A glycine, with no side chain to cover it, lies among the hydrophobic residues of one helix in the target, a carboxymuconolactone decarboxylase family protein from Staphylococcus. An aspartate sits about a turn away. The structures and outcomes described here are computed, so they are plausible but untested by experiment.

Target sequence: MAIVELSDKGHTPYDRILGHVPKIYENWIALGDVLKKEEFLSAELKEEIRKMLAQNNNCLYCKAKGRPEKKFIDDKSIICIGFVDVFITQKGIMPKSSIELLKENLTEQEMVELFVYITFTNCQHQFGSLMSLQPEDGQ

Starting binder: NKKKEEEEEVEYILKRFKAEVAFFKPLAETGDIERLKFIMERVKEMMEFLEELAKKYPQAKEILELVKKLYERVLELLKEKQ

Folding the sequences together gives this model.
Amino acid sequence: MAIVELSDKGHTPYDRILGHVPKIYENWIALGDVLKKEEFLSAELKEEIRKMLAQNNNCLYCKAKGRPEKKFIDDKSIICIGFVDVFITQKGIMPKSSIELLKENLTEQEMVELFVYITFTNCQHQFGSLMSLQPEDGQ
Amino acid sequence: NKKKEEEEEVEYILKRFKAEVAFFKPLAETGDIERLKFIMERVKEMMEFLEELAKKYPQAKEILELVKKLYERVLELLKEKQ
Repeated sequence: MAIVELSDKGHTPYDRILGHVPKIYENWIALGDVLKKEEFLSAELKEEIRKMLAQNNNCLYCKAKGRPEKKFIDDKSIICIGFVDVFITQKGIMPKSSIELLKENLTEQEMVELFVYITFTNCQHQFGSLMSLQPEDGQ
Repeated sequence: NKKKEEEEEVEYILKRFKAEVAFFKPLAETGDIERLKFIMERVKEMMEFLEELAKKYPQAKEILELVKKLYERVLELLKEKQ
């Protein structure tokens, strides 16, 4: 059974639940739209990170076989992906030295954008989980 | 040209593993016993994968050596805490 009835505001079931609180819905969507677009990090990289964060699978074979993967040749993208690879296995607990390693390869703007993207994406998935939404609604 | 695509995918995978090792190193140095055991198991899996990969792709040997060094460090840290 649905946790709550769907409101009239929004397109997807996910959106229509958020639509119960219109101001939150509007700002949630606006932030999501900003984060999807290239600012300091490419949209391509962020989409790959979104797919990685959506996975429940930490199997090395699955990671090595790659699924719907963009191949990145630049060092910044690869270091971001490596960070996310490890971050997922550590449930968000990373030491200062890991953060310092990122700073050696990223500007402060890129690092802040990466962290906001990771945390907001996880927030979106956690909200969907609390509301019992299916993966297609929250991806 | 499947062989060329496979080689490019292997290179990308190796670069990702290299980055993973870089992030696991400071985690190992600051980790408790539970964390170290987790990292040890992940490193064992990486070594198994890289050993098989190195049979066909010699460039995997460099990354394998990085992972082996991390494995040895994790073993040292576990002995110190146990």

The binder's first helix runs along this glycine, G82, and the aspartate, D85, while its second helix meets target T89 and Q90. Each variant is compared with the template, the best design so far. All substitutions are in the binder.

R35N shortens a second-helix arginine that rests against target Q90 and hydrogen-bonds to it. Predicted affinity decreases. The pose shifts, and N35 bonds instead to target S97 and the K96 backbone, while binder Y12 loses target K71 and F72. Arginine's reach may help hold the original placement.

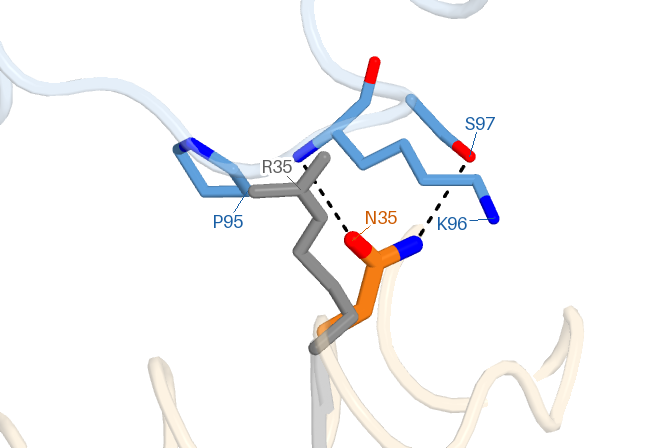
R35N near target P95, K96 and S97, with the old binder laid onto the new pose, the old side chain gray, the new one orange and target residues blue. Dashes in these pictures mark polar contacts in a single prediction; the description keeps to bonds found in a majority of the models.

E9R/E20D alters two first-helix glutamates: E9 touches target K71, and E20 lies against V86 and the like-charged D85. The pair lowers predicted affinity. R9 contacts target P68, and D20 stays near D85 but loses V86. Keeping the repulsion while giving up a nonpolar contact could be the cost, though either substitution may be responsible.

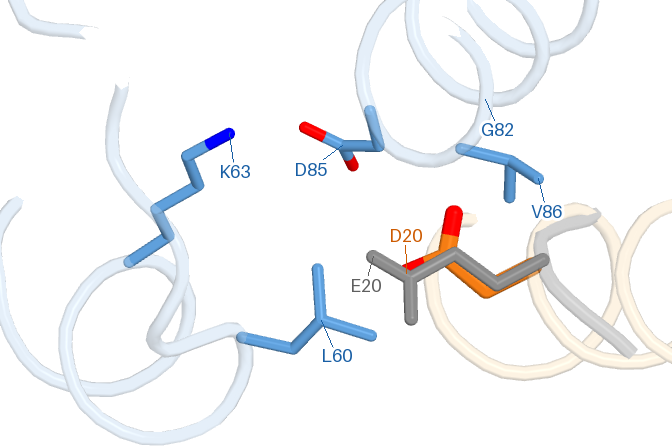
E20D with target L60, K63, G82, D85 and V86.

E20R/E65N reverses the charge beside target D85 and replaces a third-helix glutamate that has no steady target contact. Predicted affinity increases, and this variant becomes the template. R20 keeps the contact with V86 and forms a salt bridge to D85, while N65 stays off the interface. Relief of the repulsion is the likely reason, although it is not tested alone.

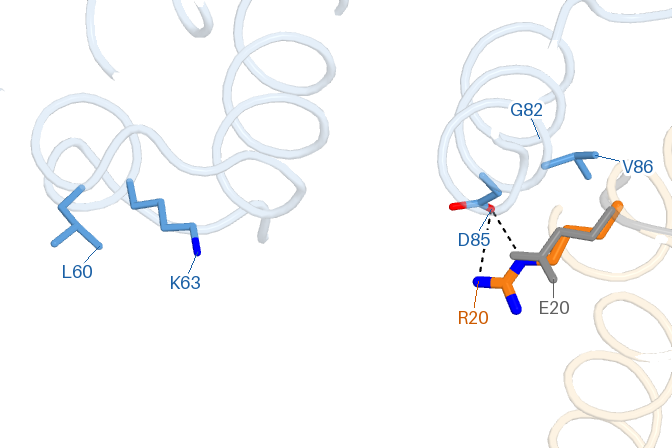
E20R with target L60, K63, G82, D85 and V86.

F23L/I39S replaces the first-helix phenylalanine nestled among target I79, G82, F83, V86, S98, L101 and L102, along with a second-helix isoleucine that has no steady target contact. Predicted affinity decreases sharply. L23 gains a backbone hydrogen bond to S98 but loses V86 and L102, and binder R20 loses its salt bridge. Leucine probably underfills the pocket, and serine may weaken the binder's own fold.

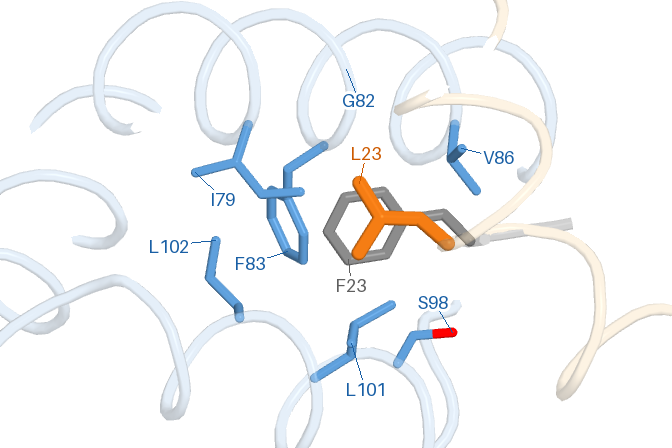
F23L with target I79, G82, F83, V86, S98, L101 and L102.

In R16M/P26K, both on the first helix, the outgoing arginine lies against target I81 and pairs with D85, and the proline touches S97. The result is a large decrease in predicted affinity. The binder adopts a different pose, with M16 against target M52 and K26 paired with D75. Losing the original salt bridge and gaining a competing one could each contribute.

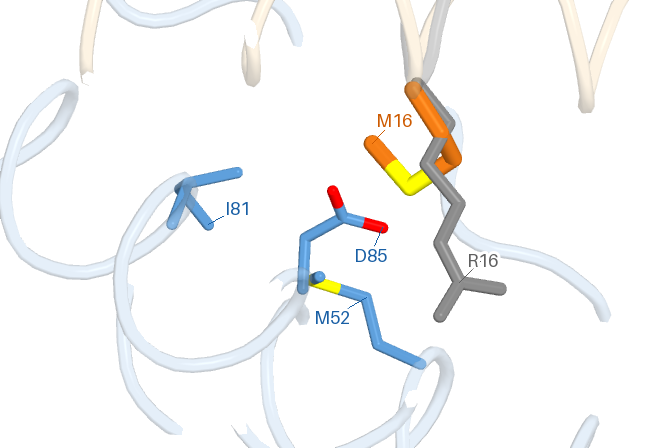
R16M near target M52, I81 and D85, with the old binder laid onto the new pose.

E5D/R16K keeps both charges while changing a glutamate that grazes target K71 and the arginine that contacts I81 and D85. Here too, predicted affinity decreases steeply. D5 has no steady contact, and K16 only brushes target I78 and I81, with no salt bridge. Since E5 contributes little contact, the likelier cause is that lysine cannot reproduce the reach and bonding geometry of arginine.

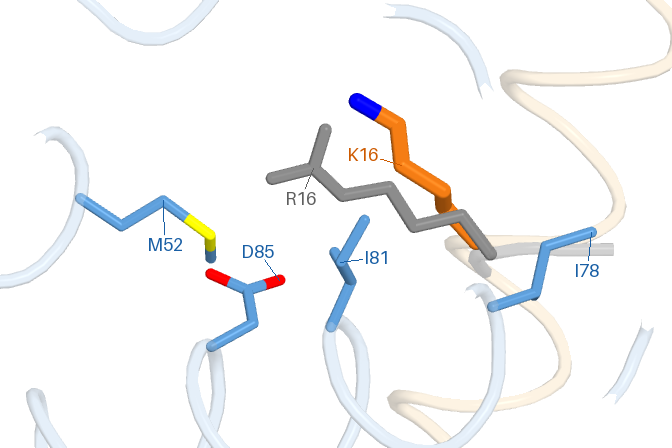
R16K with target M52, I78, I81 and D85.

F24Y/R35M adds a hydroxyl to the first-helix ring touching target V86 and removes the arginine that hydrogen-bonds to Q90. A decrease in predicted affinity follows. Y24 still meets V86, and M35 lies against Q90 without bonding to it. The lost polar interaction may matter, but so may a hydroxyl near a nonpolar surface.

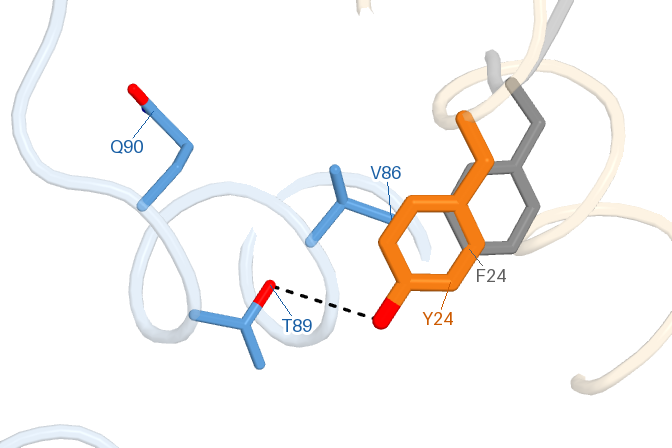
F24Y with target V86, T89 and Q90.

F23W enlarges the ring seated over target G82, between I79, F83, V86 and L101. Predicted affinity decreases greatly, and the binder can no longer be placed reliably on the target. There are thus no trustworthy new contacts to read, but the indole is probably too bulky for the pocket.

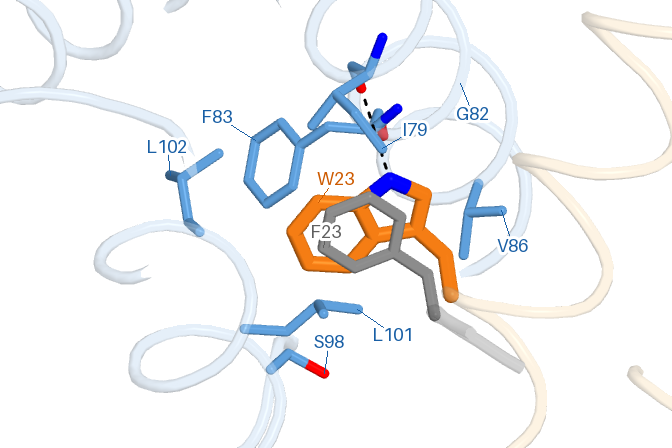
F23W with target I79, G82, F83, V86, S98, L101 and L102.

E9Q/L27I neutralizes a glutamate now only skimming target K71 and changes the first-helix leucine that meets Q90, M94 and P95. Predicted affinity increases, and both substitutions enter the template. Q9 hydrogen-bonds to the backbone of target G66, I27 keeps the leucine's partners, and binder K15 gains a bond to the I73 backbone. The added bonds or a closer fit by isoleucine could explain the gain.

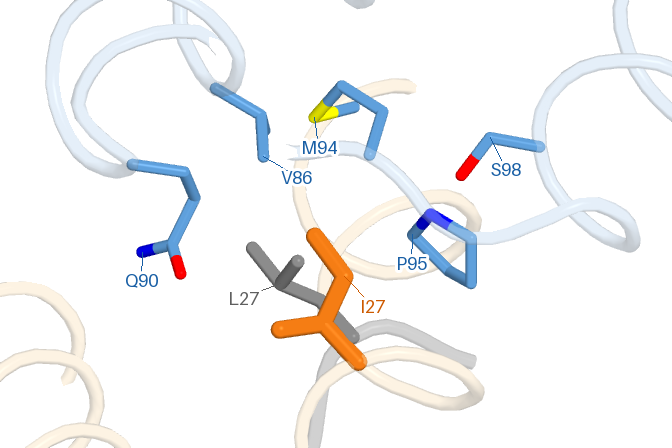
L27I with target V86, Q90, M94, P95 and S98.

F49Y adds a hydroxyl to a second-helix residue with no steady target contact. Predicted affinity is essentially unchanged, and the template stays. Y49 also makes no lasting contact, which presumably leaves the hydroxyl little to affect.

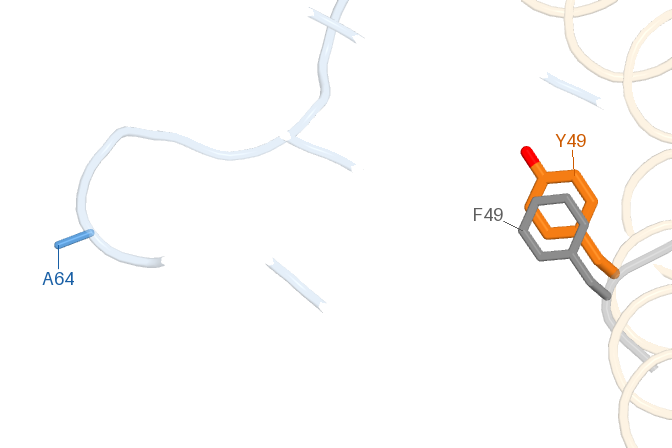
F49Y with target A64.

R20M removes the arginine that lies across target D85 and V86 and forms a salt bridge with D85. With this single substitution predicted affinity increases, making a new template. M20 touches both residues without the bridge, while binder F24 gains target T89, and binder R35 and F38 add contacts with Q90. Because binder R16 already pairs with D85, a second positive charge may be unnecessary, and a neutral side chain may let the helices settle closer.

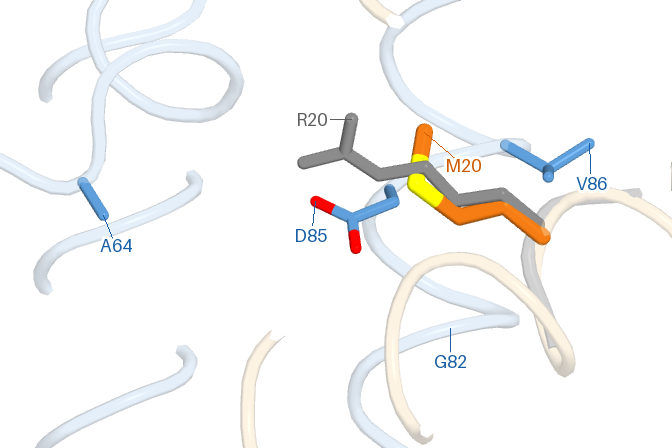
R20M with target A64, G82, D85 and V86.

R35Q/R42H replaces two second-helix arginines. R35 now contacts target Q90 and I93, with a backbone hydrogen bond to Q90, and R42 touches T89. Predicted affinity decreases. Q35 bonds to Q90 but misses I93, H42 adds target L60 and Y61, and binder F38 loses T89 and Q90. A shorter residue 35 may again be the problem, though histidine could also disturb the local fit.

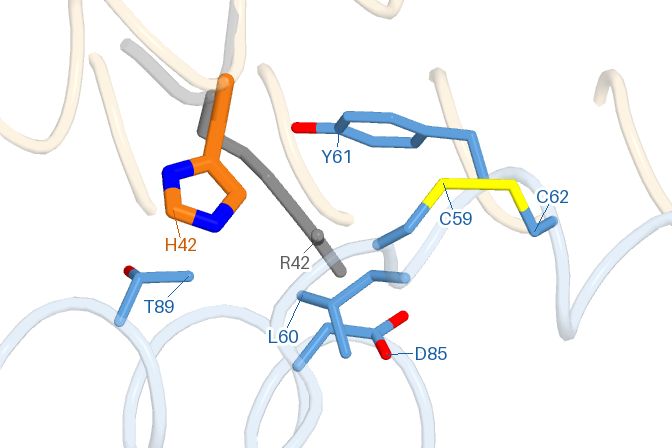
R42H with target C59, L60, Y61, C62, D85 and T89.

F38D/R42A removes the second-helix ring lying against target T89, Q90 and K91, plus the arginine beside T89. Predicted affinity holds about level, so neither is kept. D38 forms a salt bridge with K91, and A42 makes only glancing contact with target L60 and T89. The charge pair may offset the lost packing, and the long side chain at 42 appears dispensable.

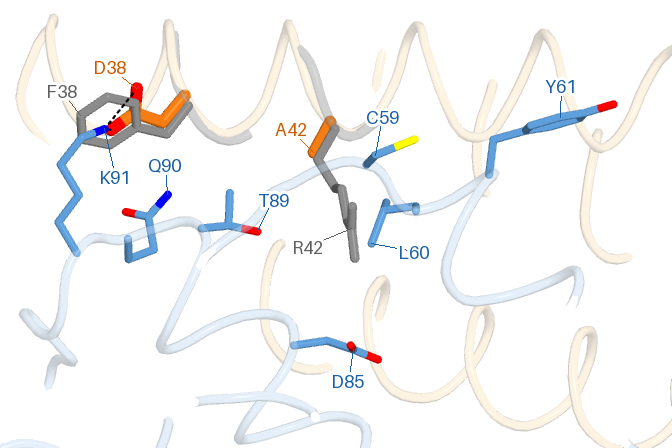
F38D/R42A with target C59, L60, Y61, D85, T89, Q90 and K91.

F23L, this time alone, shrinks the residue in the pocket around target G82. Predicted affinity decreases. L23 keeps I79, G82, F83, V86 and L101 but loses S98 and L102, and binder R35 loses target I93 and its backbone bond to Q90. This isolates a cost for leucine, consistent with incomplete filling. The larger earlier drop may reflect I39S or the different template.

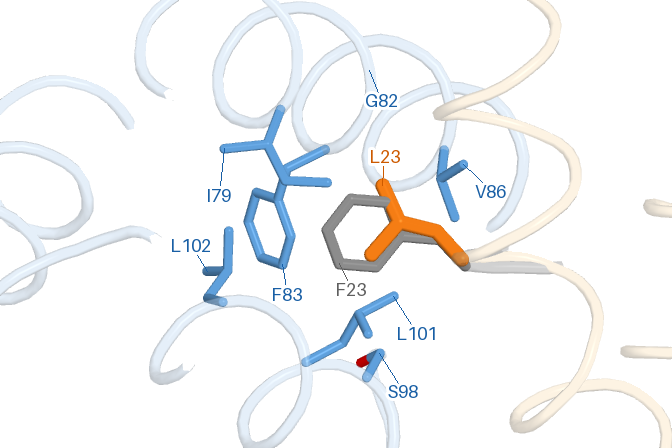
F23L with target I79, G82, F83, V86, S98, L101 and L102.

F38D by itself takes the ring away from target T89, Q90 and K91. There is no clear change in predicted affinity, and the template keeps its phenylalanine. D38 again pairs with K91, suggesting that this edge of the site accepts either packing or a complementary charge.

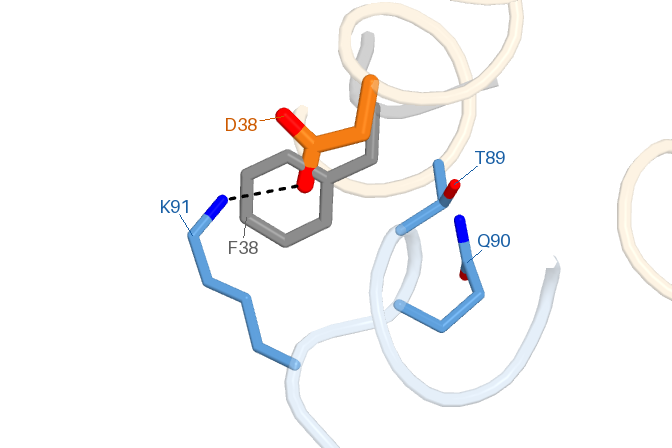
F38D with target T89, Q90 and K91.

E5Q/E11L neutralizes two early first-helix glutamates, the first faintly touching target K71 and the second lacking steady contact. Predicted affinity stays much the same, and the template is retained. Neither new side chain engages the target steadily, so both probably lie outside the working interface.

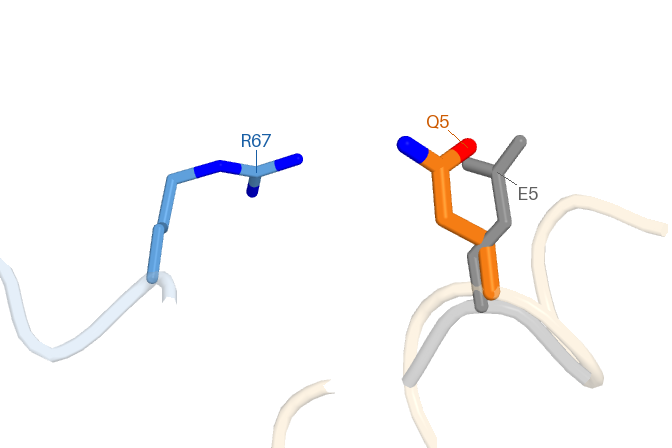
E5Q with target R67.

M20N/F49Y puts a small amide in place of the methionine against target D85 and V86, and repeats the tyrosine at a position without steady contact. Predicted affinity is about equal to the template's, so neither is adopted. N20 keeps both contacts and hydrogen-bonds to D85 and the G82 backbone, while Y49 stays clear. These bonds may compensate for the smaller nonpolar surface.

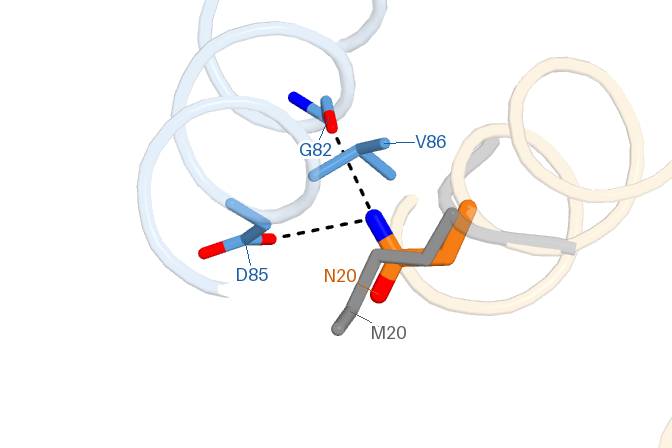
M20N with target G82, D85 and V86.

The best design overall is the template established by R20M. It differs from the start by E9Q/E20M/L27I/E65N, with a large increase in predicted affinity and a confidently modelled interface. Q9 has no steady contact in that model, so its earlier hydrogen bond is an uncertain explanation for any gain.

Final binder: NKKKEEEEQVEYILKRFKAMVAFFKPIAETGDIERLKFIMERVKEMMEFLEELAKKYPQAKEILNLVKKLYERVLELLKEKQ

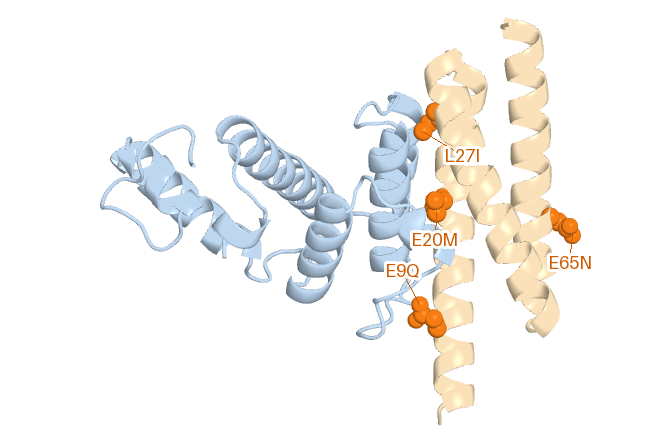
The whole final complex, with the target pale blue, the binder pale orange and side chains that differ from the start shown as orange spheres.

The predictions favor phenylalanine at binder position 23, in the hydrophobic pocket around target G82, where leucine seems too small and tryptophan too large. They favor arginine at 16, against target I81 and D85, and at 35, beside Q90 and I93, although most replacements there come with a second substitution. Position 20, over D85 and V86, does best uncharged, as methionine or asparagine, and acids there are best avoided.

Around these, the favored design keeps binder Y12 and K15 against target I78, F24 against V86 and T89, P26 beside S97, and I27 against M94 and P95, none of them tested individually. Binder position 38 accepts phenylalanine or an aspartate facing target K91, and positions 5, 11, 42 and 49 appear to leave some freedom.